A leucine on one of the target's helices lies near the middle of the site considered here, a largely helical surface where nonpolar side chains mingle with polar ones. The target is a STAS/SEC14 domain-containing protein from the PVC group, possibly just one domain of it, and the binder is an 88-residue minibinder.

Target sequence: MPFNIEYDTDEDIIVSTFIGEITMTVVKEYLAALLPVLEETRCRKLLSDSRNGELKLSSIDILNFPKIAKASPLTENLKRAVLTKPGMSGYELYESISMTHGQNVKLFKTRAEAIAWLQADH

Starting binder: SGKRRELAEWAFEEIARKIKERFSGESYEQRLKRFKKSFNYVMNEFFKEQGEDGDKDLLLEELAKIYEIFVNVPGDEFYEELRRRLGA

Here is the predicted structure of the unmutated complex.
Amino acid sequence: MPFNIEYDTDEDIIVSTFIGEITMTVVKEYLAALLPVLEETRCRKLLSDSRNGELKLSSIDILNFPKIAKASPLTENLKRAVLTKPGMSGYELYESISMTHGQNVKLFKTRAEAIAWLQADH
Amino acid sequence: SGKRRELAEWAFEEIARKIKERFSGESYEQRLKRFKKSFNYVMNEFFKEQGEDGDKDLLLEELAKIYEIFVNVPGDEFYEELRRRLGA
């Protein structure tokens, strides 16, 4: 599986880990798998660990992502921290587009910073 | 190239004016900053991947989409002006 989804009961955070190429097919499969986890846990905090993944979305795919997100479990009420490595292509465009559409998403380089942000109230 | 720099300079002036007509304060500042960042990213990636001989129609489509996203209006006129300036 190019991704794994686990609920961390101690932190009250859903942790999604991506390994390998993150294509549009992988994104769609991931969103379908994420939905029941969100419904079961009622968790509103998501850590997406992409440090071992490689975003394989074209610029046009990223620019069209808000339409995909609107029809998906990635609601504005879901707080999302994305872990990347420095210089990973496409994530800055993704962040800019997502934030312009009112998504609660932020990029981080370390797990500790991401968790701290997810746990911060307000 | 000089042509790419001239295109970006025009685009940033035009977009700043258009965003200011529709947004103010922090929203204006954030949208302008994000537009410039997104525009430069797409330009750099296009020429890195495709070189000077790449399919400019794809580039124009991507840049017009960025305009639509950050100005929140159709990008048709922006697309045509980009085409005129880039390959006229």
């Amino acid at each position: 599986m190019p991704f794994n989804i686990e609920y961390d009961t101690d932190e009250d955070i859903i942790v999604s880990t991506f390994i390998g190429e993150i294509t549009m097919t992988v994104v769609k499969e991931y969103l379908a798998a994420l939905l029941p986890v969100l419904e079961e846990t009622r968790c509103r905090k998501l850590l997406s660990d992409s440090r071992n993944g490689e975003l394989k979305l074209s610029s046009i795919d990223i620019l069209n992502f808000p339409k995909i997100a609107k029809a998906s479990p990635l609601t504005e009420n879901l707080k999302r921290a994305v872990l990347t490595k420095p210089g990973m292509s496409g994530y800055e465009l993704y962040e800019s587009i997502s934030m312009t559409h009112g998504q609660n998403v932020k990029l981080f380089k370390t797990r500790a910073e991401a968790i701290a942000w997810l746990q911060a109230d307000h | 190239s000089g042509k790419r720099r001239e295109l970006a300079e025009w685009a940033f002036e035009e977009i700043a004016r258009k965003i200011k007509e529709r947004f103010s304060g922090e929203s204006y500042e954030q949208r302008l900053k994000r537009f410039k960042k997104s525009f430069n990213y797409v330009m750099n990636e296009f020429f890195k991947e495709q070189g000077e001989d790449g399919d400019k129609d794809l580039l124009l489509e991507e840049l017009a989409k960025i305009y639509e996203i950050f100005v929140n209006v159709p990008g048709d006129e922006f697309y045509e002006e980009l085409r005129r300036r880039l390959g006229a």

All structures and effects described here come from computation, not from experiment.

The starting binder presents its second and third helices. From helix 2, Arg34 rests against the target's Ser96 and Met99, while Tyr41 lies over the target's Gly90 and Leu93 and hydrogen-bonds to Ser89 and the Gly90 backbone. From helix 3, Lys65, Ile66 and Ile69 gather around that central leucine, the target's Leu63. The binder's Glu62 meets the target's Ile60, Ile69 also reaches Ile97 and His101, and Phe70 contacts Ile97 and Thr100.

Each mutant carries one change in the binder and is compared with the parent sequence, meaning the best design up to that point.

Predicted affinity for the target following p.Tyr41Met decreases sharply relative to the parent sequence. Tyrosine brings a flat ring and hydrogen bonds to the target's Ser89–Gly90 loop and nearby Leu93. With methionine, the binder can no longer be placed reliably on the target. A flexible chain is probably a poor substitute for a rigid ring on this surface, and Tyr41 stays.

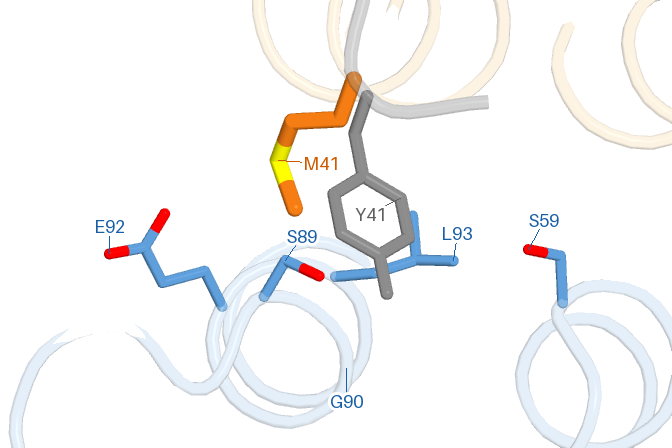
The change p.Tyr41Met beside the target's Ser89, Gly90 and Leu93, with the old side chain gray, the new one orange and target residues blue. Each close-up shows one of several predicted models, with close polar atoms joined by dashes; the discussion ignores those that don't recur across predictions.

Modelled binding under p.Lys37Arg is preserved at about the parent's level. Lysine, on helix 2, only grazes the target's Glu92 and Ser96. Arginine brushes the same residues and Glu95 as well. Both side chains are long and positive, and neither is firmly engaged, which may explain the similar result. The change is not kept.

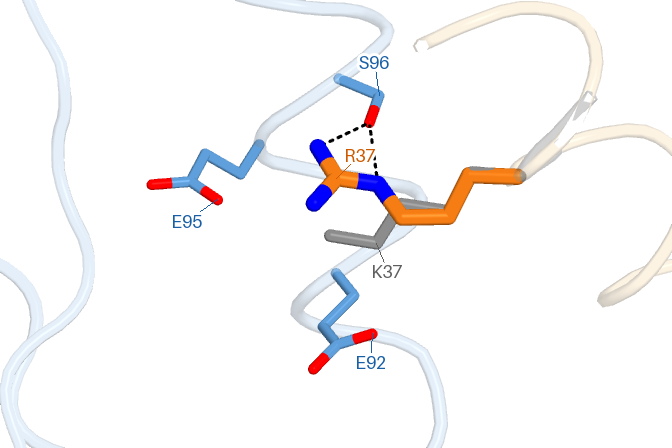
The change p.Lys37Arg with the target's Glu92, Glu95 and Ser96.

Predicted engagement of the target by the p.Tyr41Phe mutant intensifies greatly. The ring still covers the target's Gly90 and Leu93, although removing the hydroxyl ends the hydrogen bonds to the loop. Elsewhere, the binder's Lys37 gains a salt bridge with the target's Glu92, and its Val42 comes against Ser59 and Leu63.

A hydrogen bond is not automatically a net gain, since its partners must give up water and adopt a particular geometry. One reading is that the bare ring lets helix 2 settle more favorably. This mutant becomes the parent sequence.

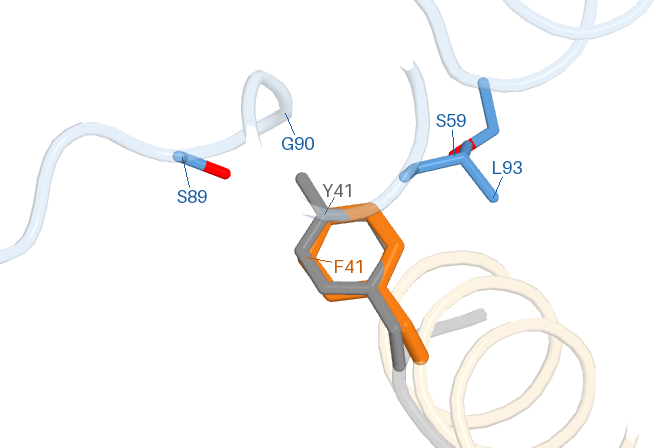
The change p.Tyr41Phe with the target's Ser59, Ser89, Gly90 and Leu93.

If p.Ile69Asn is introduced, binding is expected to weaken severely. In the parent, this helix 3 isoleucine sits against the target's Leu63, Ile97 and Thr100, whereas the mutant has no dependable binding arrangement. Asparagine's amide needs hydrogen-bond partners, and this mostly nonpolar patch presumably offers too few. Ile69 is retained.

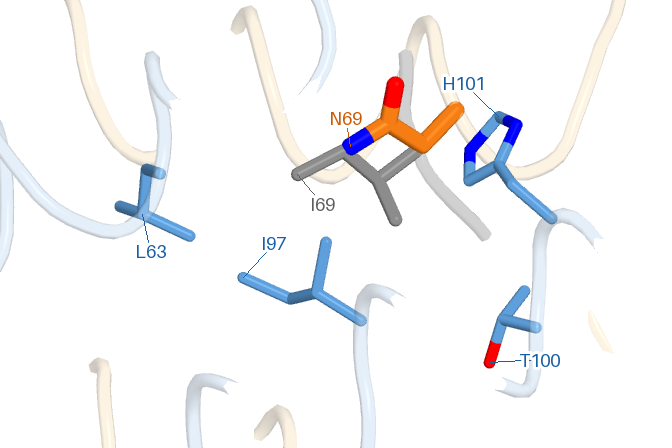
The change p.Ile69Asn, laid onto the earlier design's pose, with the target's Leu63, Ile97, Thr100 and His101.

Computed affinity following p.Lys65Arg falls far below that of the parent. The binder's lysine leans on the target's Leu63 and hydrogen-bonds to Asn64, despite the like charge of the target's Lys67 nearby. With arginine, the position of the binder becomes uncertain. The charge is unchanged, so the difficulty may lie in the broader, flatter end of the side chain. Lys65 stays.

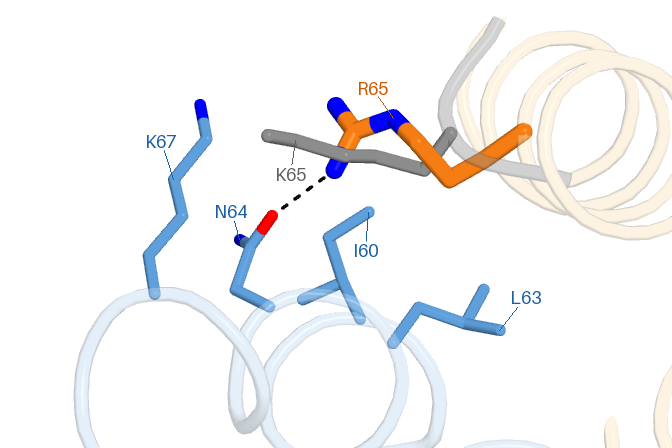
The change p.Lys65Arg with the target's Ile60, Leu63, Asn64 and Lys67.

Predicted binding under p.Ile69Met is impaired. Isoleucine fits against the target's Leu63, Ile97 and Thr100, but methionine only skims Met99 and Thr100. The binder's Val42 also loses the target's Leu63, its Leu58 loses Ile60, and its Lys65 is no longer close to Lys67. Nonpolar character alone seems insufficient here, and isoleucine's branched shape may help seat the binder. The parent is unchanged.

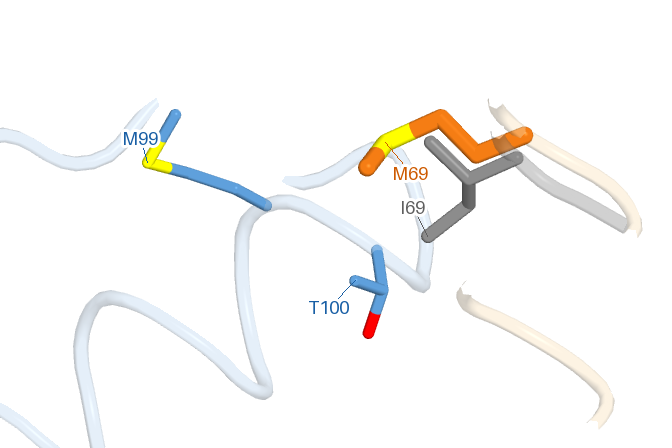
The change p.Ile69Met, with the old binder laid onto the new pose, beside the target's Met99 and Thr100.

Modelled engagement by the p.Val42Gln mutant wanes drastically. Valine, on helix 2, nestles among the target's Ser59, Leu63 and Leu93, and no convincing complex emerges once glutamine replaces it. Glutamine is both longer and more polar, and either property could be costly between these leucines. Val42 is kept.

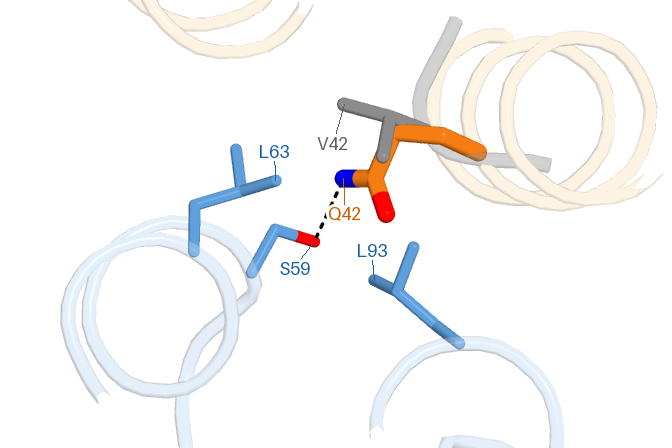
The change p.Val42Gln with the target's Ser59, Leu63 and Leu93.

With p.Lys65Trp in the binder, binding is expected to weaken greatly. Lysine offers a slender hydrocarbon stem to the target's Leu63 and a hydrogen bond to Asn64. Tryptophan removes the like-charge pairing with the target's Lys67, yet leaves the binder without a well-defined placement. Taken with the arginine result, this suggests that the position favors a narrow, flexible side chain. The lysine remains.

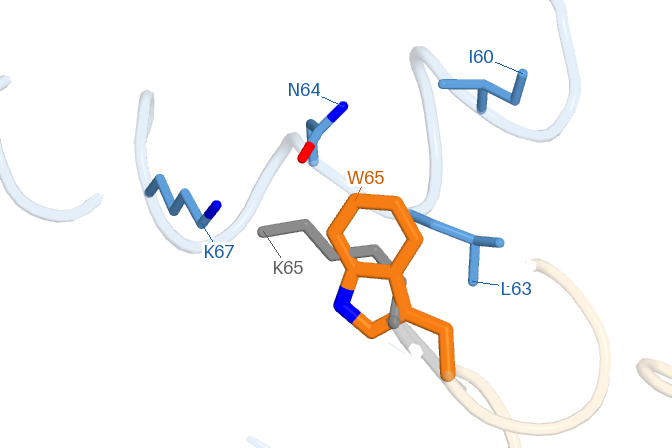
The change p.Lys65Trp with the target's Ile60, Leu63, Asn64 and Lys67.

Predicted affinity following p.Arg34Thr decreases steeply. In the parent, this helix 2 arginine lies along the target's Met99 and makes a hydrogen bond involving backbone with Ser96. The threonine mutant cannot be positioned with confidence. Threonine may be too short to cover the methionine, and its branching near the backbone is generally less suited to a helix. Arg34 stays.

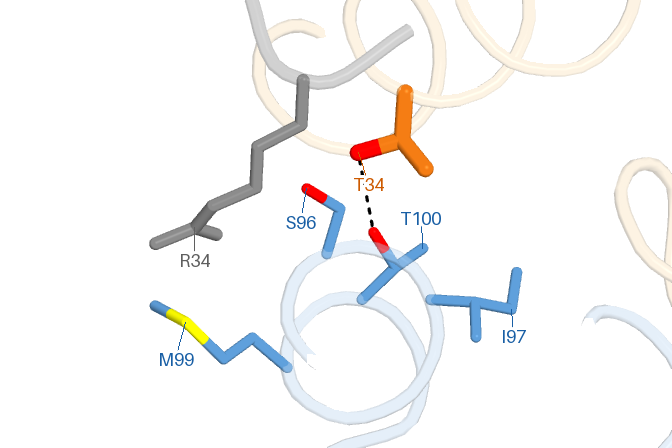
The change p.Arg34Thr with the target's Ser96, Ile97, Met99 and Thr100.

Computed binding under p.Glu61Tyr is heavily impaired. Glutamate and tyrosine both contact the target's Ile60 from helix 3, so the ring finds no new partner. Meanwhile, the salt bridge between the binder's Lys37 and the target's Glu92 disappears. That loss hints at a shift across the interface, but the local contacts do not explain so large a drop. Glu61 is retained.

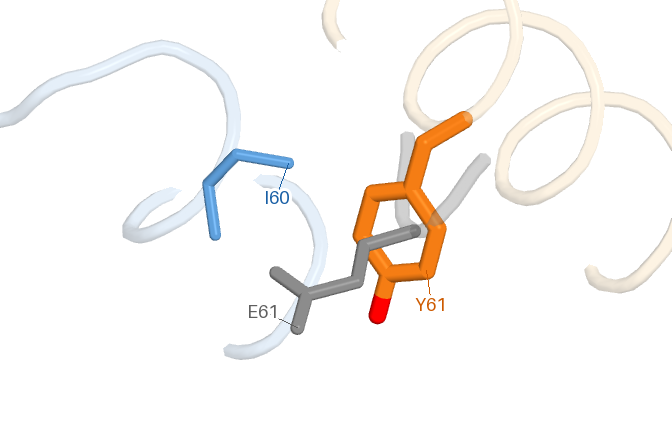
The change p.Glu61Tyr with the target's Ile60.

Predicted engagement by the p.Glu62Tyr mutant wanes. The binder's glutamate touches the target's Ile60 and Leu63, whereas tyrosine touches Ser59 and Ile60. The binder's Val42 also parts from Leu63, its Leu58 from Ile60, and its Lys65 from the vicinity of Lys67. The bulky ring may nudge the binder away from its close fit around the target's Leu63. This change is dropped.

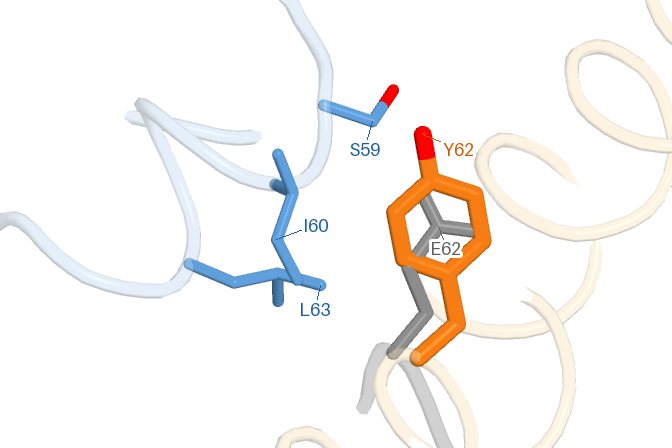
The change p.Glu62Tyr with the target's Ser59, Ile60 and Leu63.

If p.Ile66His is introduced, modelled binding weakens by a wide margin. Isoleucine, on helix 3, rests on the target's Leu63, while histidine meets Thr100 instead. The binder's Lys37 loses its salt bridge with the target's Glu92, and its Glu62 loses contact with Ile60. A flat, polar ring appears to be a poor partner for the leucine, with consequences for both binder helices. Ile66 stays.

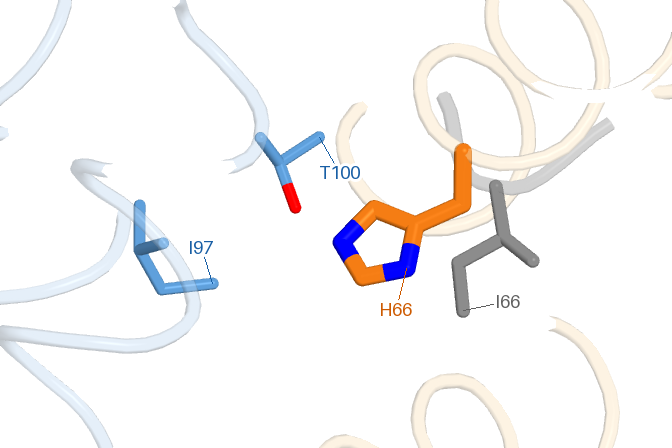
The change p.Ile66His, with the old binder laid onto the new pose, beside the target's Ile97 and Thr100.

Predicted affinity following p.Gly2Ser increases over that of the parent. The position lies in a loop at the binder's amino terminus, and neither glycine nor serine touches the target consistently, so contacts do not account for the gain. Serine restricts the backbone more than glycine does, but any benefit from that is conjecture. This mutant, carrying Ser2 and Phe41, becomes the parent sequence.

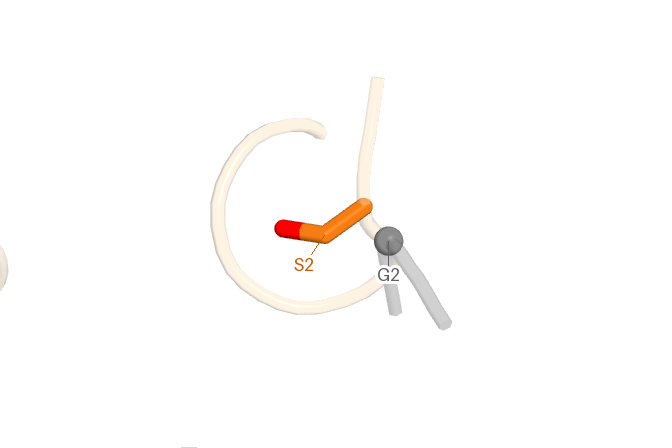
The change p.Gly2Ser, with no target residue close enough to be drawn.

Modelled binding under p.Phe41Tyr is greatly impaired. Phenylalanine lies against the target's Ser89, Gly90 and Leu93. Tyrosine keeps the Gly90 and Leu93 contacts and hydrogen-bonds to the Gly90 backbone, and the binder's Phe70 picks up the target's Ser96. However, the binder's Val42 loses the target's Ser59, Leu63 and Leu93.

The comparison at position 41 has now run in both directions, and each time phenylalanine goes with a better-seated Val42. The hydroxyl's hydrogen bonding seems to come at the expense of the neighboring fit. Phe41 is kept.

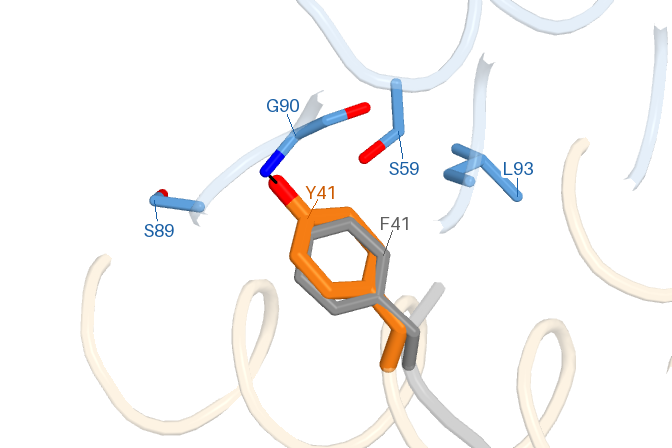
The change p.Phe41Tyr with the target's Ser59, Ser89, Gly90 and Leu93.

Computed engagement by the p.Ile69Asn mutant, now made in the Ser2 parent, wanes severely. Isoleucine here bridges the target's Leu63 and Ile97, and asparagine again leaves the binder with no trustworthy placement. The repetition supports the inference that this patch needs a well-fitting nonpolar side chain. The isoleucine remains.

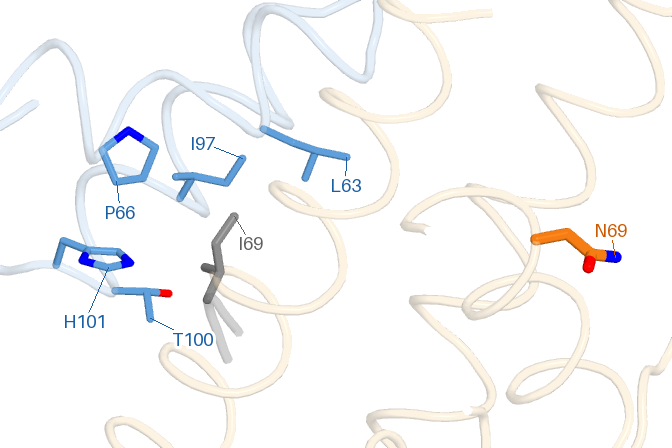
The change p.Ile69Asn, laid onto the earlier design's pose, with the target's Leu63, Pro66, Ile97, Thr100 and His101.

With p.Lys37Asn in the binder, binding is expected to weaken sharply. Lysine now lies against the target's Glu92 and forms a salt bridge with it, while the asparagine mutant yields no credible complex. Asparagine is shorter and uncharged. Since arginine is tolerated in the starting design, length and positive charge are the likely requirements, though these mutants do not separate the two. Lys37 stays.

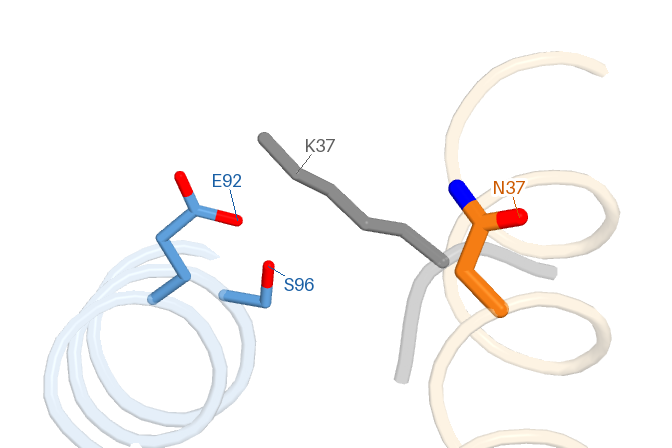
The change p.Lys37Asn, laid onto the earlier design's pose, with the target's Glu92 and Ser96.

Predicted affinity following p.Leu58Tyr decreases greatly. The leucine, on helix 3, makes an aliphatic contact with the target's Ile60, and with tyrosine the binding arrangement is left unresolved. The larger ring may be hard to accommodate. Tyrosine has now lowered predicted binding at binder positions 58, 61 and 62, all of which face that isoleucine. Leu58 is retained.

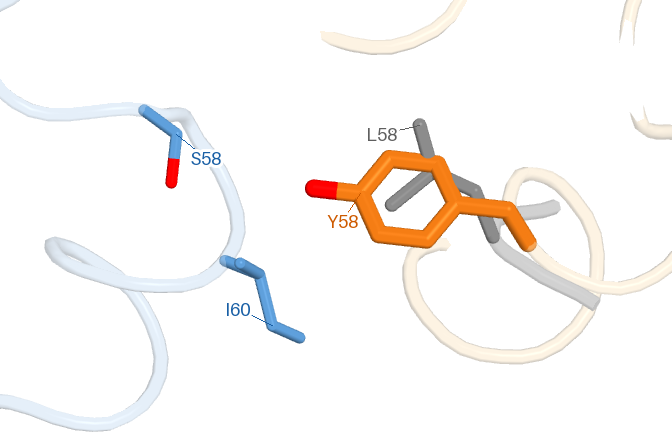
The change p.Leu58Tyr with the target's Ser58 and Ile60.

Modelled binding under p.Lys65Arg, this time in the Ser2 parent, is badly impaired. Lysine still contacts the target's Leu63 and hydrogen-bonds to Asn64, and arginine once more gives no reliable placement. Even an exchange that conserves charge can be disruptive, presumably because shape and hydrogen-bond geometry matter here. The parent is unchanged.

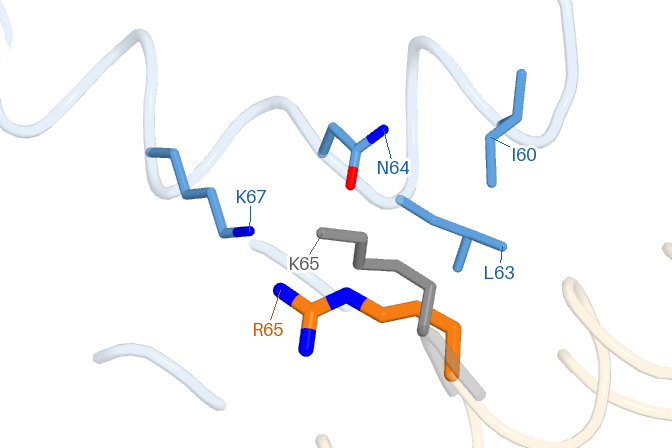
The change p.Lys65Arg with the target's Ile60, Leu63, Asn64 and Lys67.

Predicted engagement by the p.Ile69Val mutant wanes. Isoleucine reaches the target's Leu63 and Ile97, whereas valine makes only glancing contact with Thr100 and the binder sits differently on the target. Valine keeps the branching but is a carbon shorter. Together with methionine and asparagine, it suggests that length, shape and nonpolar character all count at this position. Ile69 stays.

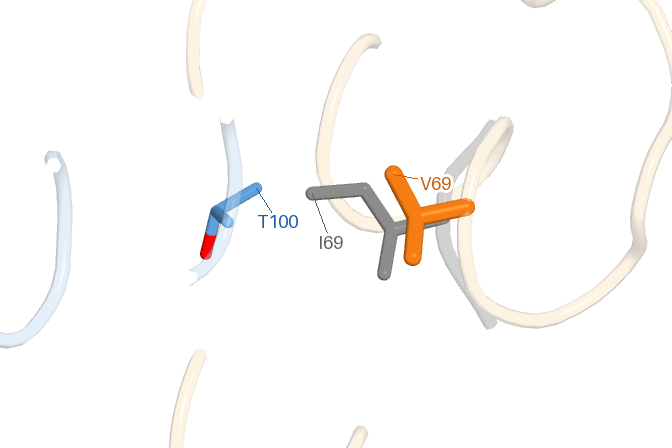
The change p.Ile69Val, with the old binder laid onto the new pose, beside the target's Thr100.

The best design overall carries p.Tyr41Phe and p.Gly2Ser. It is predicted to bind far better than the starting design, and its interface is modelled with confidence.

Final binder: SSKRRELAEWAFEEIARKIKERFSGESYEQRLKRFKKSFNFVMNEFFKEQGEDGDKDLLLEELAKIYEIFVNVPGDEFYEELRRRLGA

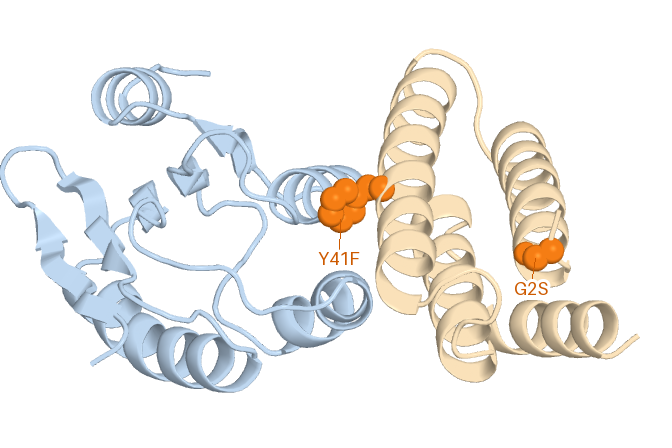
The whole final complex, with the target pale blue, the binder pale orange and the side chains that differ from the start shown as orange spheres.

The predictions favor a closely fitted nonpolar center around the target's Leu63, Leu93 and Ile97. The binder supplies it with a small aliphatic residue at 42, isoleucines at 66 and 69, and an aromatic ring without a hydroxyl at 41, against the target's Ser89–Gly90 loop. The binder's Phe70 adds contact with the target's Thr100, although no alternative is tested there.

Around this center, the predictions favor long, positive side chains on the binder: lysine or possibly arginine at 37 facing the target's Glu92, arginine at 34 along Met99, and specifically lysine at 65 beside Leu63 and Asn64. The binder's Leu58, Glu61 and Glu62 cover the target's Ile60. Serine is also preferred to glycine at binder position 2, for reasons the interface does not reveal.

The changes to avoid, by the same predictions, are polar residues at 42, 66 or 69, methionine or valine at 69, tyrosine or methionine at 41, short side chains at 34 or 37, broader ones at 65, and tyrosines facing the target's Ile60.